# Side-chain replacements in a minibinder against an HK97 gp10 family phage protein

A lone histidine sat among the mostly hydrophobic residues of the site studied here, on an HK97 gp10 family phage protein. The site combined helical surfaces with the edge of a β-strand, and the starting design was a 63-residue minibinder.

Target sequence, possibly one domain of the protein: MPRVTWNGEALAARILSSVVDGAEEWARADAMPLAVENCPIDQGALRGSQTVKREDNSVIMGFGGQAAPYALIVHEDQTVYHPVGKAKFLEDSFNEKLPDLPEKIVNRIKGSL

Starting binder: SKREKLISELLELVREELENFGIRPRIFPPDEDEDDDDEKDEKDKNKKLREKILAIIKKVLAQ

Structure prediction before any mutation:
Amino acid sequence: MPRVTWNGEALAARILSSVVDGAEEWARADAMPLAVENCPIDQGALRGSQTVKREDNSVIMGFGGQAAPYALIVHEDQTVYHPVGKAKFLEDSFNEKLPDLPEKIVNRIKGSL
Amino acid sequence: SKREKLISELLELVREELENFGIRPRIFPPDEDEDDDDEKDEKDKNKKLREKILAIIKKVLAQ
């Protein structure tokens, strides 16, 4: 007979940690790889500026910074031809993978129960 | 079972809160000083999300 030991605050904290872990895993394994594939290669440092980082219960994924200060221009300028990649590479890739996120999170929660 | 109900309720919470999660795409600026991060807002989101999880646990497991 399965028995759930009541400690709601500890369980809630563990589930929250699993949500954030699942989101980070999704970003690193699903969303960022597609974003890198769509990231133009004619600016060599841009792909290398890929970052997935965790701040508290936030996960941030992106490109740019000091290594690729032009990243915003490349992302937003849809008038430039890219032989590989495209403008909006981060935004489009994030949105394309976003529907997979809930199941990835729930699978992580299942493993932590 | 209560485990199955908990997982089902948590799935619905995750789907409902997907846009309110702290997962964000960002183009990082070349200059990161000025440091105007909204850490208060992130702590408030964490508190709200934890409270919603706790409410689901209480609802499902205290029946």
């Amino acid at each position: 007979m399965p028995r759930v030991t009541w400690n709601g605050e500890a369980l809630a904290a563990r589930i929250l940690s699993s949500v954030v872990d699942g989101a980070e895993e999704w970003a690193r394994a699903d969303a960022m790889p597609l974003a890198v594939e769509n990231c133009p290669i004619d600016q060599g440092a841009l792909r290398g500026s890929q970052t997935v980082k965790r701040e508290d219960n936030s996960v941030i994924m992106g490109f740019g910074g000091q290594a690729a200060p032009y990243a915003l221009i490349v992302h937003e300028d849809q008038t430039v031809y890219h032989p590989v990649g495209k403008a909006k590479f981060l935004e489009d890739s994030f949105n394309e993978k976003l529907p997979d996120l809930p199941e990835k999170i729930v699978n992580r929660i299942k493993g932590s129960l | 079972s209560k485990r199955e109900k908990l997982i089902s309720e948590l799935l619905e919470l995750v789907r409902e809160e997907l846009e309110n999660f702290g997962i964000r795409p960002r183009i990082f600026p070349p200059d990161e000083d000025e440091d105007d991060d909204d850490e208060k807002d992130e702590k408030d989101k964490n508190k709200k999300l934890r409270e919603k999880i706790l409410a689901i646990i209480k609802k499902v497991l205290a029946q």

Every structure and every effect on binding described here came from computational prediction, not from measurement.

The binder's first helix lay against target residues from L101 to L113, and its second against the stretch from W6 to L16. Between these helices, a short binder strand paired with target V59 to G65 and reached the histidine, H75. Each candidate was made from, and compared with, the best design so far, called the incumbent. All replacements were in the binder.

## 1. L18→F, P25→A and L49→I

In the starting design, L18 of the first helix touched target L101 and P102, P25 of the strand touched target L90 and F94, and L49 of the second helix touched target L16. With phenylalanine, alanine and isoleucine in their respective places, the candidate scored level with the incumbent and was set aside.

F18 shifted to target L98, A25 kept proline's partners, and I49 only grazed target L16. Binder F21 lost target I105. The proline ring appeared dispensable in this combination.

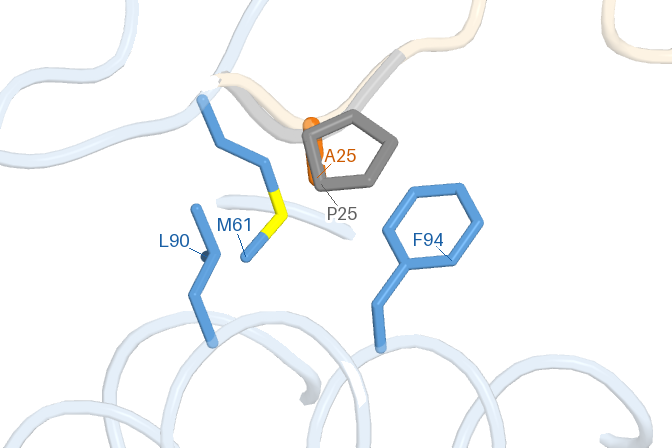
P25→A beside target M61, L90 and F94, with the old side chain in gray, the new one in orange and target residues in blue. Each close-up shows one of several predicted models, with close polar atoms joined by dashes; some don't hold up in repeat predictions, and the text doesn't count them.

## 2. I27→F

The strand residue I27 rested against target A71, L72, H75 and L90. Phenylalanine here scored neither above nor below the incumbent and was not retained. The ring kept those partners and also reached target F63, so the pocket seemed to have room for an aromatic group without rewarding it.

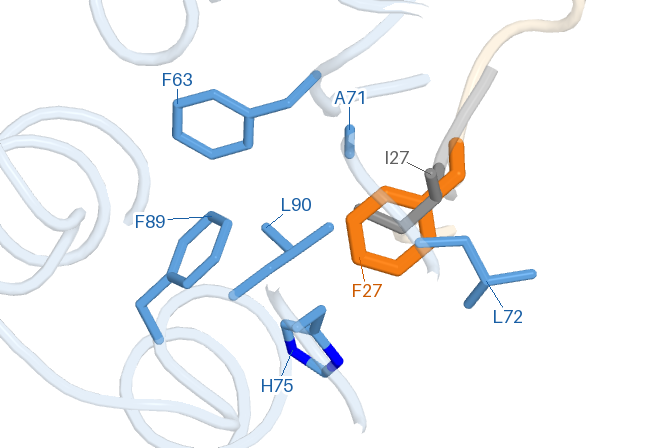
I27→F among target F63, A71, L72, H75, F89 and L90.

## 3. F28→W

At the end of the strand, F28 lay over target T51, K53, I60 and G62 to G64, while its backbone hydrogen-bonded to target F63 and G65. The tryptophan candidate tied with the incumbent, which stayed.

W28 preserved the hydrogen bonds and most of the packing, although target G64 dropped out and binder P30 left target P69. The larger ring apparently found nothing further to grip.

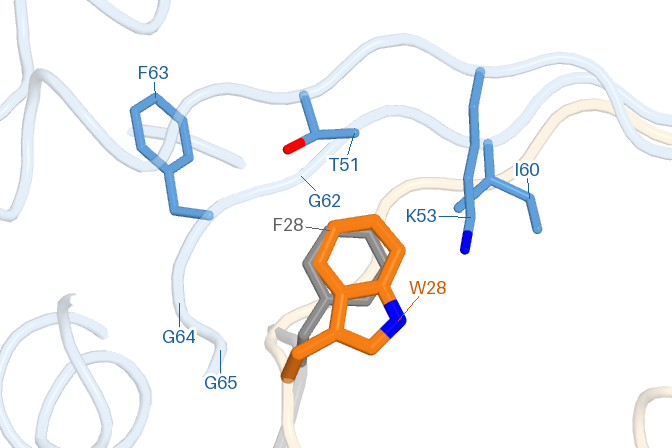
F28→W over target T51, K53, I60 and G62 to G65.

## 4. P29→V

P29, in the loop following the strand, merely brushed target G65. Exchanging it for valine left the prediction essentially unchanged, and proline remained. V29 made no lasting contact, as suited a position on the fringe of the interface.

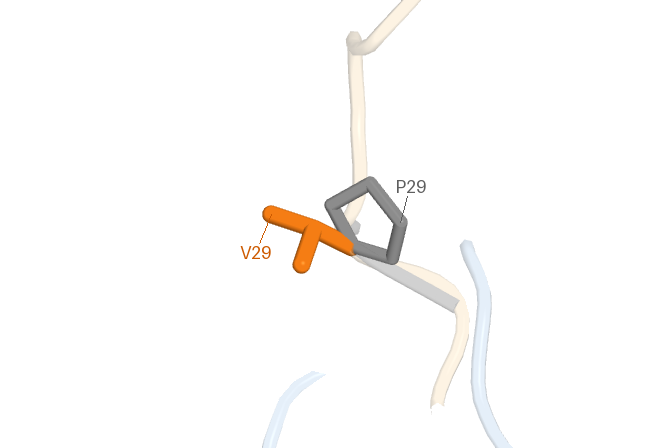
P29→V, with no target residue near enough to be drawn.

## 5. F28→N

This replacement put a small polar amide in place of the ring covering the target's strands around K53 and I60. The candidate scored on a par with the incumbent and was not adopted.

N28 gave up the ring's packing, and binder P30 lost target P69, but hydrogen bonds to the backbone of target F63 and G65 persisted. Strand pairing therefore seemed to matter more here than the side chain.

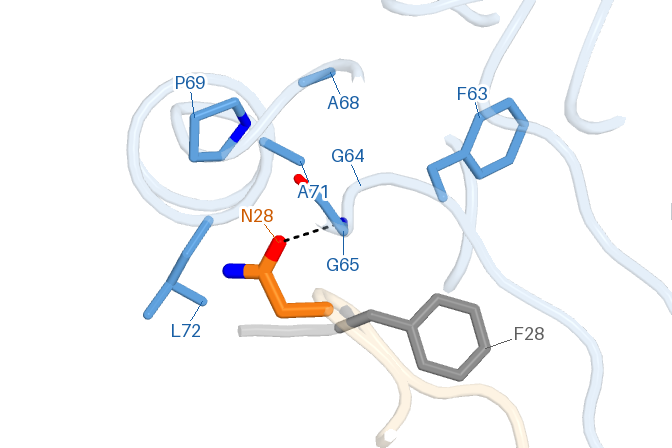
N28, from F28→N, near target F63, G64, G65 and P69.

## 6. V14→L, I27→F and R50→K

V14 in the first helix contacted target P102 and I105, I27 occupied the pocket beside target H75, and R50 in the second helix lay on target L16. Their joint replacement outperformed the incumbent in silico, and all three changes were carried forward.

L14 kept valine's partners, F27 added target F63, and K50 added target A13. Nearby, binder L11 reached target E103, and binder R15 formed a salt bridge with that glutamate. Since I27→F alone had been neutral, the gain probably involved the other replacements, perhaps through a better-seated first helix, but neither was isolated.

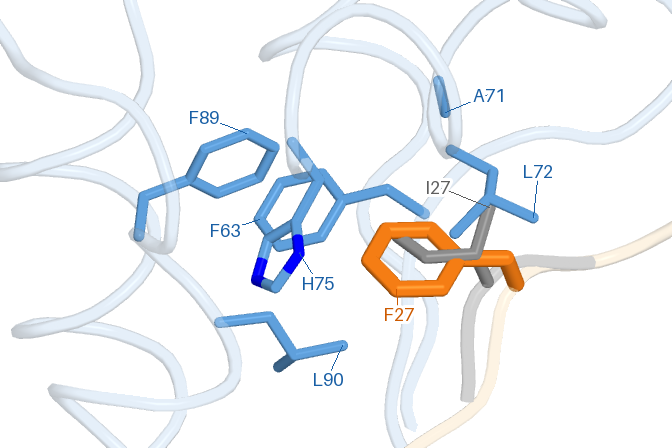
I27→F within the triple replacement, beside target F63, A71, L72, H75, F89 and L90.

## 7. R15→K, R26→K and E34→Q

R15 leaned on target P102 and paired with target E103. R26 touched target I60 and made backbone hydrogen bonds to target M61 and F63, whereas the loop residue E34 had no regular partner. The candidate matched the incumbent without displacing it.

K26 reproduced arginine's contacts, and Q34 stayed clear of the target. K15 kept P102 but lost the salt bridge, suggesting that this charge pair contributed little.

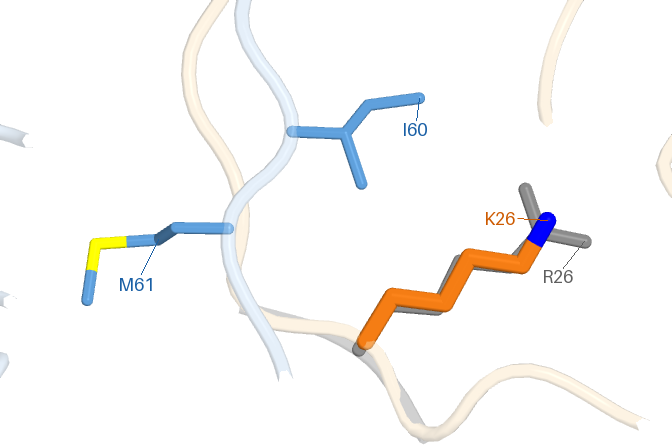
R26→K next to target I60 and M61.

## 8. F28→Y

Tyrosine added a hydroxyl to the ring that lay across target T51, K53, I60, G62 and F63. This candidate scored about even with the incumbent, so F28 stayed.

Y28 rested on target K53 and G64 with its backbone hydrogen bonds intact, and binder I23 picked up target L101. Once more, the position seemed indifferent to the details of side-chain packing.

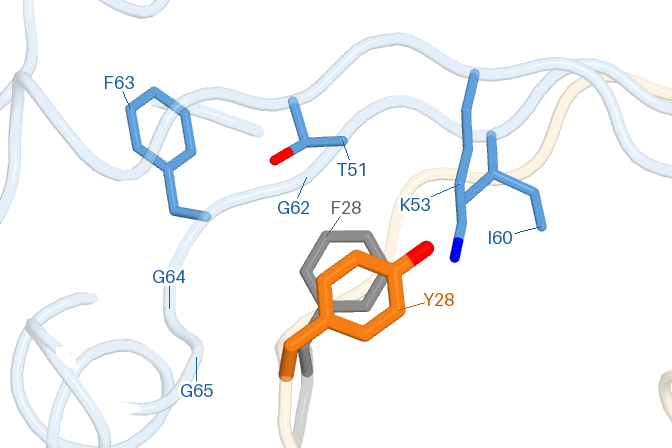
F28→Y near target T51, K53, I60 and G62 to G65.

## 9. F27→Y

The same hydroxyl was added to F27, which was surrounded by target F63, A71, L72, H75 and L90. The candidate scored far below the incumbent and was discarded.

No reliable bound arrangement was predicted, so new contacts could not be assigned. A plausible explanation was that a pocket suited to isoleucine or phenylalanine lacked either the room or a well-placed hydrogen-bonding partner for the hydroxyl, despite its histidine.

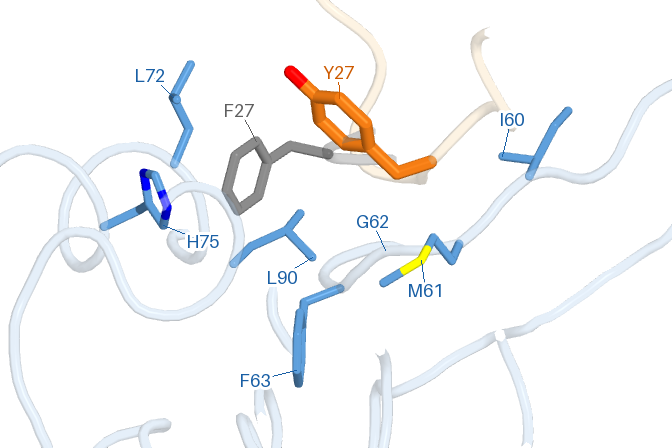
F27→Y laid onto the earlier design's pose, with target F63, L72, H75 and L90 among the residues drawn.

## 10. L14→Y, F21→H and R26→Q

L14 contacted target P102 and I105, the loop residue F21 contacted target L101 and I105, and R26 lay on target I60 while pairing with M61 and F63. This more polar combination underperformed in silico and was dropped.

Y14 moved to target V19, L101 and I105, and H21 exchanged its hydrophobic contacts for a backbone hydrogen bond to target S58. Q26 lost the bond to F63. Binder L11 and R15 came away from target P102, and binder E42 approached the like-charged target D56. Disturbed packing along the first helix was a likely cause, though no single replacement could be blamed.

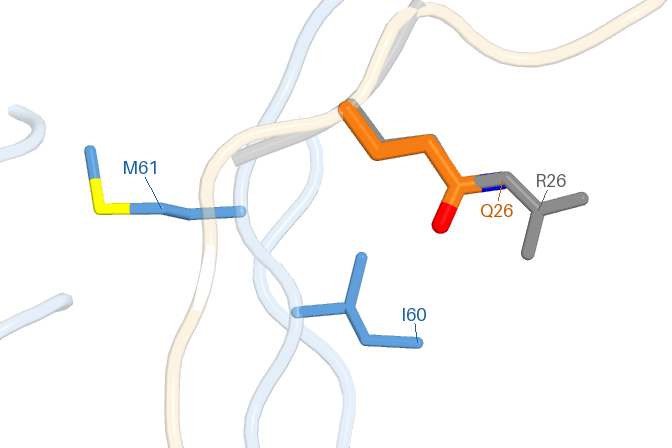
R26→Q alongside target I60 and M61.

## 11. L18→A

Alanine removed most of a side chain that rested on target L98 and P102. The result was comparable to the incumbent, and leucine was kept. A18 scarcely reached L98, while binder F28 regained target G64. As phenylalanine had also been tolerated, position 18 appeared to carry little of the interface.

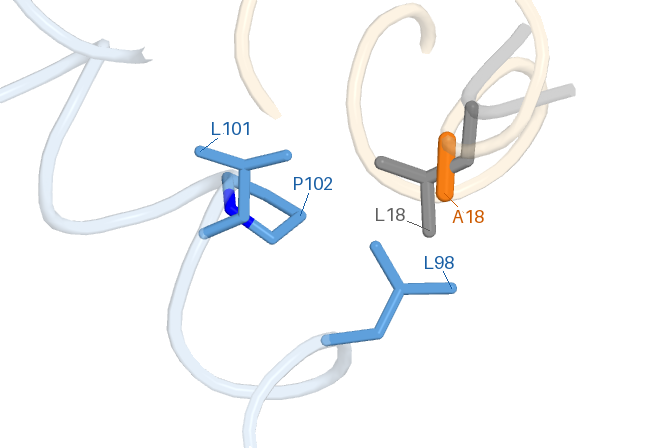
L18→A facing target L98, L101 and P102.

## 12. L61→V

L61, near the end of the second helix, had touched target W6 in the starting design but made no consistent contact in the incumbent. Valine scored much the same and was not taken up. V61 did meet W6, so that contact alone seemed insufficient to improve predicted binding.

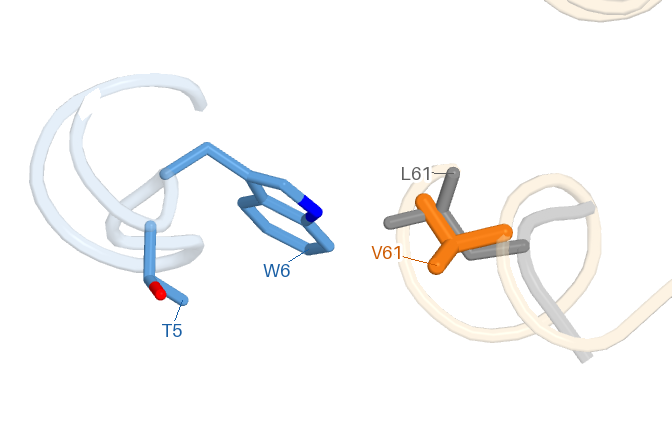
L61→V near target T5 and W6.

## 13. L61→Y

The same unengaged leucine was changed to tyrosine. This candidate scored above the incumbent and succeeded it.

Y61 lay against target W6. A broad aromatic face may have suited the tryptophan better than a small aliphatic group, although valine had the same partner and the contacts alone did not explain the difference.

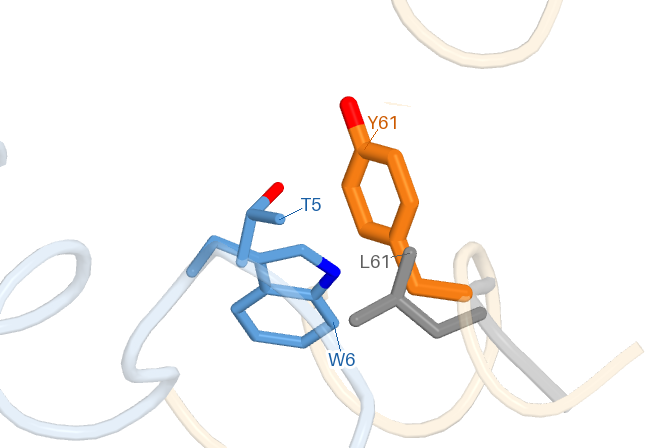
L61→Y near target T5 and W6.

## 14. R24→W

R24 joined the binder's strand to target V59 and M61 through backbone hydrogen bonds. With tryptophan in its place, the candidate scored below the incumbent, and arginine was retained.

W24 kept those bonds, but neighbouring binder I23 lost target V59. A new salt bridge between binder K50 and target E9 evidently did not compensate. The bulky indole may have disturbed how the strand settled against the target.

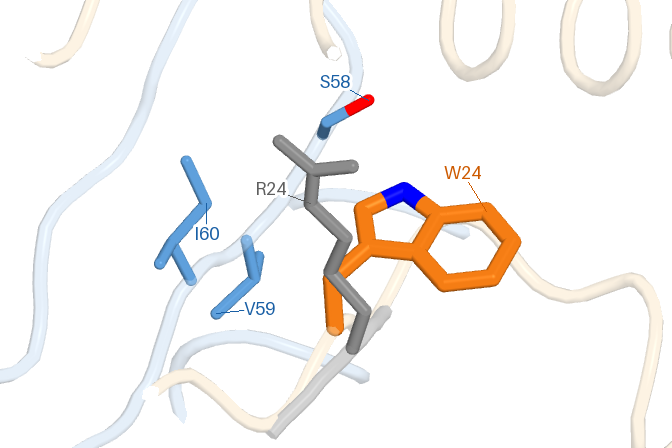
R24→W beside target S58, V59 and I60.

## 15. I7→T, L10→I and F28→N

In the first helix, I7 contacted target K110 and L113, and L10 contacted target I15 and I109. F28 covered the target's strands around I60. Replacing all three gave a candidate that underperformed in silico and went no further.

T7 lost L113, which binder R3 now touched, and I10 only skimmed target I15, V106 and I109. N28 kept the backbone bonds without the packing, and binder P30 left target P69. Because F28→N had been neutral in the starting design, looser hydrophobic contact at positions 7 and 10 was the likelier cause.

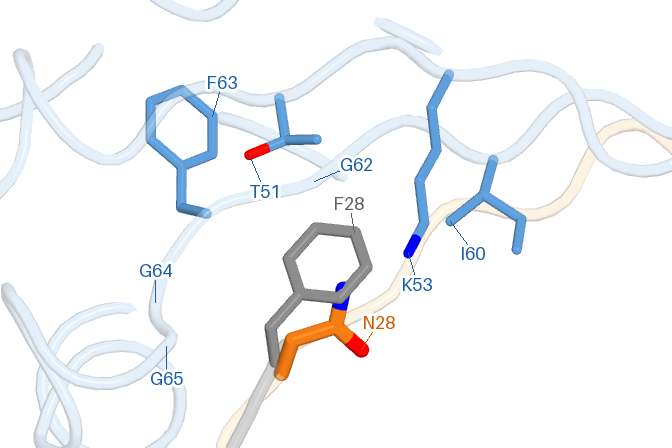
F28→N against target T51, K53, I60 and G62 to G65.

## 16. F21→I

F21, in the loop leading into the strand, lay against target L101 and I105. Isoleucine outperformed it in silico, and this candidate became the incumbent.

I21 had the same partners, so the contacts offered no direct explanation. A compact, branched side chain may have fitted these aliphatic residues more comfortably than a flat ring.

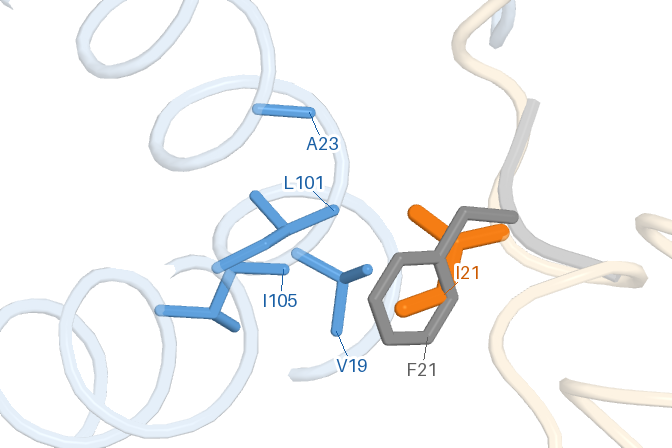
F21→I among target V19, A23, L101 and I105.

## 17. L14→K, R24→N and F27→L

L14 now touched target V19, P102 and I105. R24 paired with target V59 and M61 and lay on I60, while F27 filled the pocket at target H75. The triple replacement scored far below the incumbent and was rejected.

The prediction yielded no dependable placement of the binder. Lysine would have brought a charge into a hydrophobic patch, asparagine tends to favor strands less than arginine, and leucine might have fitted the pocket poorly. Their contributions could not be separated.

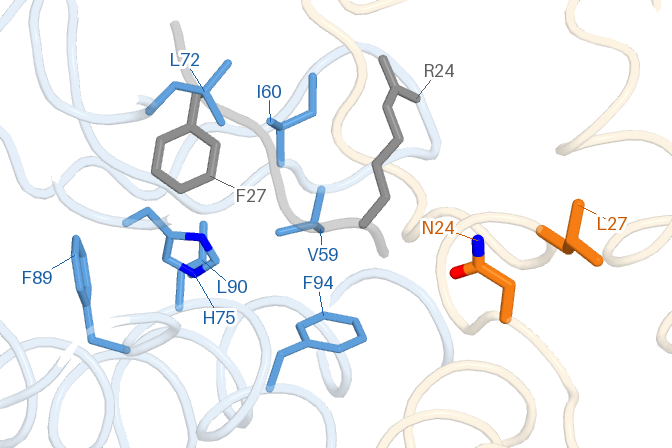
F27→L and R24→N laid onto the earlier design's pose, with target V59, I60, L72, H75, F89, L90 and F94.

## 18. E32→R

This replacement reversed the charge of E32, a loop residue with no persistent target contact. Predicted binding hardly moved, and glutamate stayed. R32 likewise found no partner, probably because this part of the loop lay too far from the target.

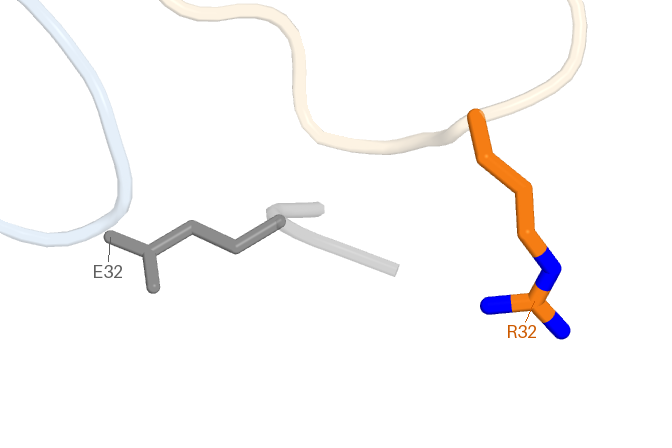
E32→R with the old binder laid onto the new pose and no target residue close enough to be drawn.

## 19. L18→Q, I21→V and E42→L

L18 touched target L98 and P102, I21 touched target L101 and I105, and E42 in the second helix just reached target S58. The candidate scored alongside the incumbent and did not replace it.

Q18 kept leucine's partners, V21 added target V19, and L42 brushed target S58 and I60. Binder L14 lost V19, while binder L11 and R15 both lost target E103. Contacts with that glutamate again appeared expendable.

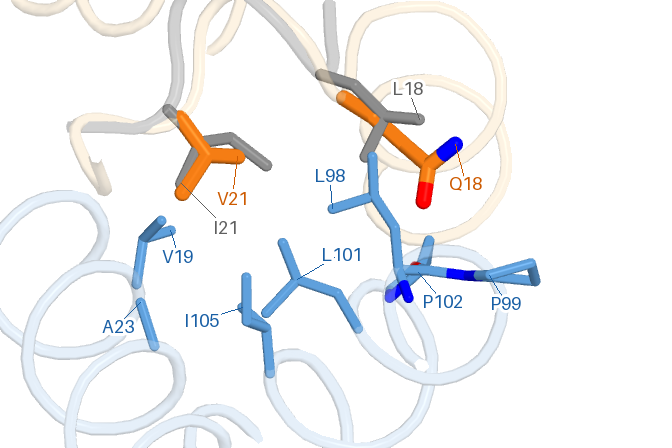
I21→V and L18→Q near target V19, L98, L101, P102 and I105.

## The resulting design and what the target favored

The best design was candidate 16, which carried V14→L, F21→I, I27→F, R50→K and L61→Y. It scored far above the starting design, and its interface was predicted with confidence.

Its sequence was: SKREKLISELLELLREELENIGIRPRFFPPDEDEDDDDEKDEKDKNKKLKEKILAIIKKVYAQ

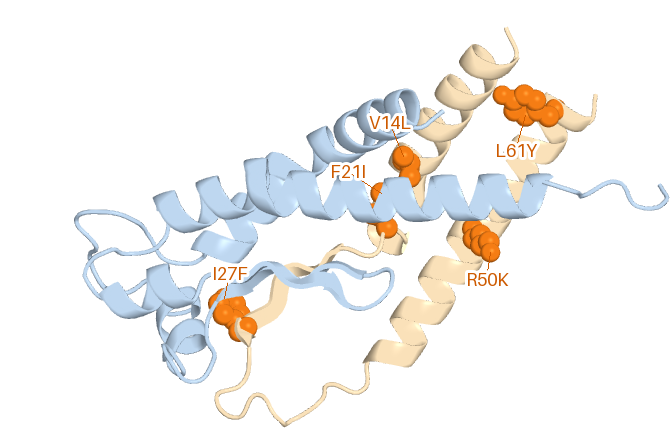
The whole final complex, with the target in pale blue, the binder in pale orange and side chains that differ from the start as orange spheres.

The predictions favored a paired strand flanked by hydrophobic helices. The binder's backbone at positions 22, 24, 26 and 28 bonded to the target between V59 and G65, while binder I23 and P25 lay against target F94 and its neighbours. Position 27 suited a nonpolar side chain, either phenylalanine or isoleucine, in the pocket beside target H75.

Along the first helix and its adjoining loop, the favored residues were aliphatic: I7, L10, L11, L14 and I21, facing target I15, V19 and L101 to L113. Much of that evidence came from combined replacements, with only I21 isolated. On the second helix, L49, I53, L54 and I57 covered target G8 to L16, although most were never varied. Tyrosine was preferred at position 61, even though its contact with target W6 was not a steady feature of the final model.

Positions 18, 28, 29 and 32 were permissive, and the salt bridge to target E103 appeared optional. The predictions argued most clearly against tyrosine at position 27 and, less strongly, tryptophan at position 24. More tentatively, they disfavored polar or charged side chains at positions 7, 14 and 21.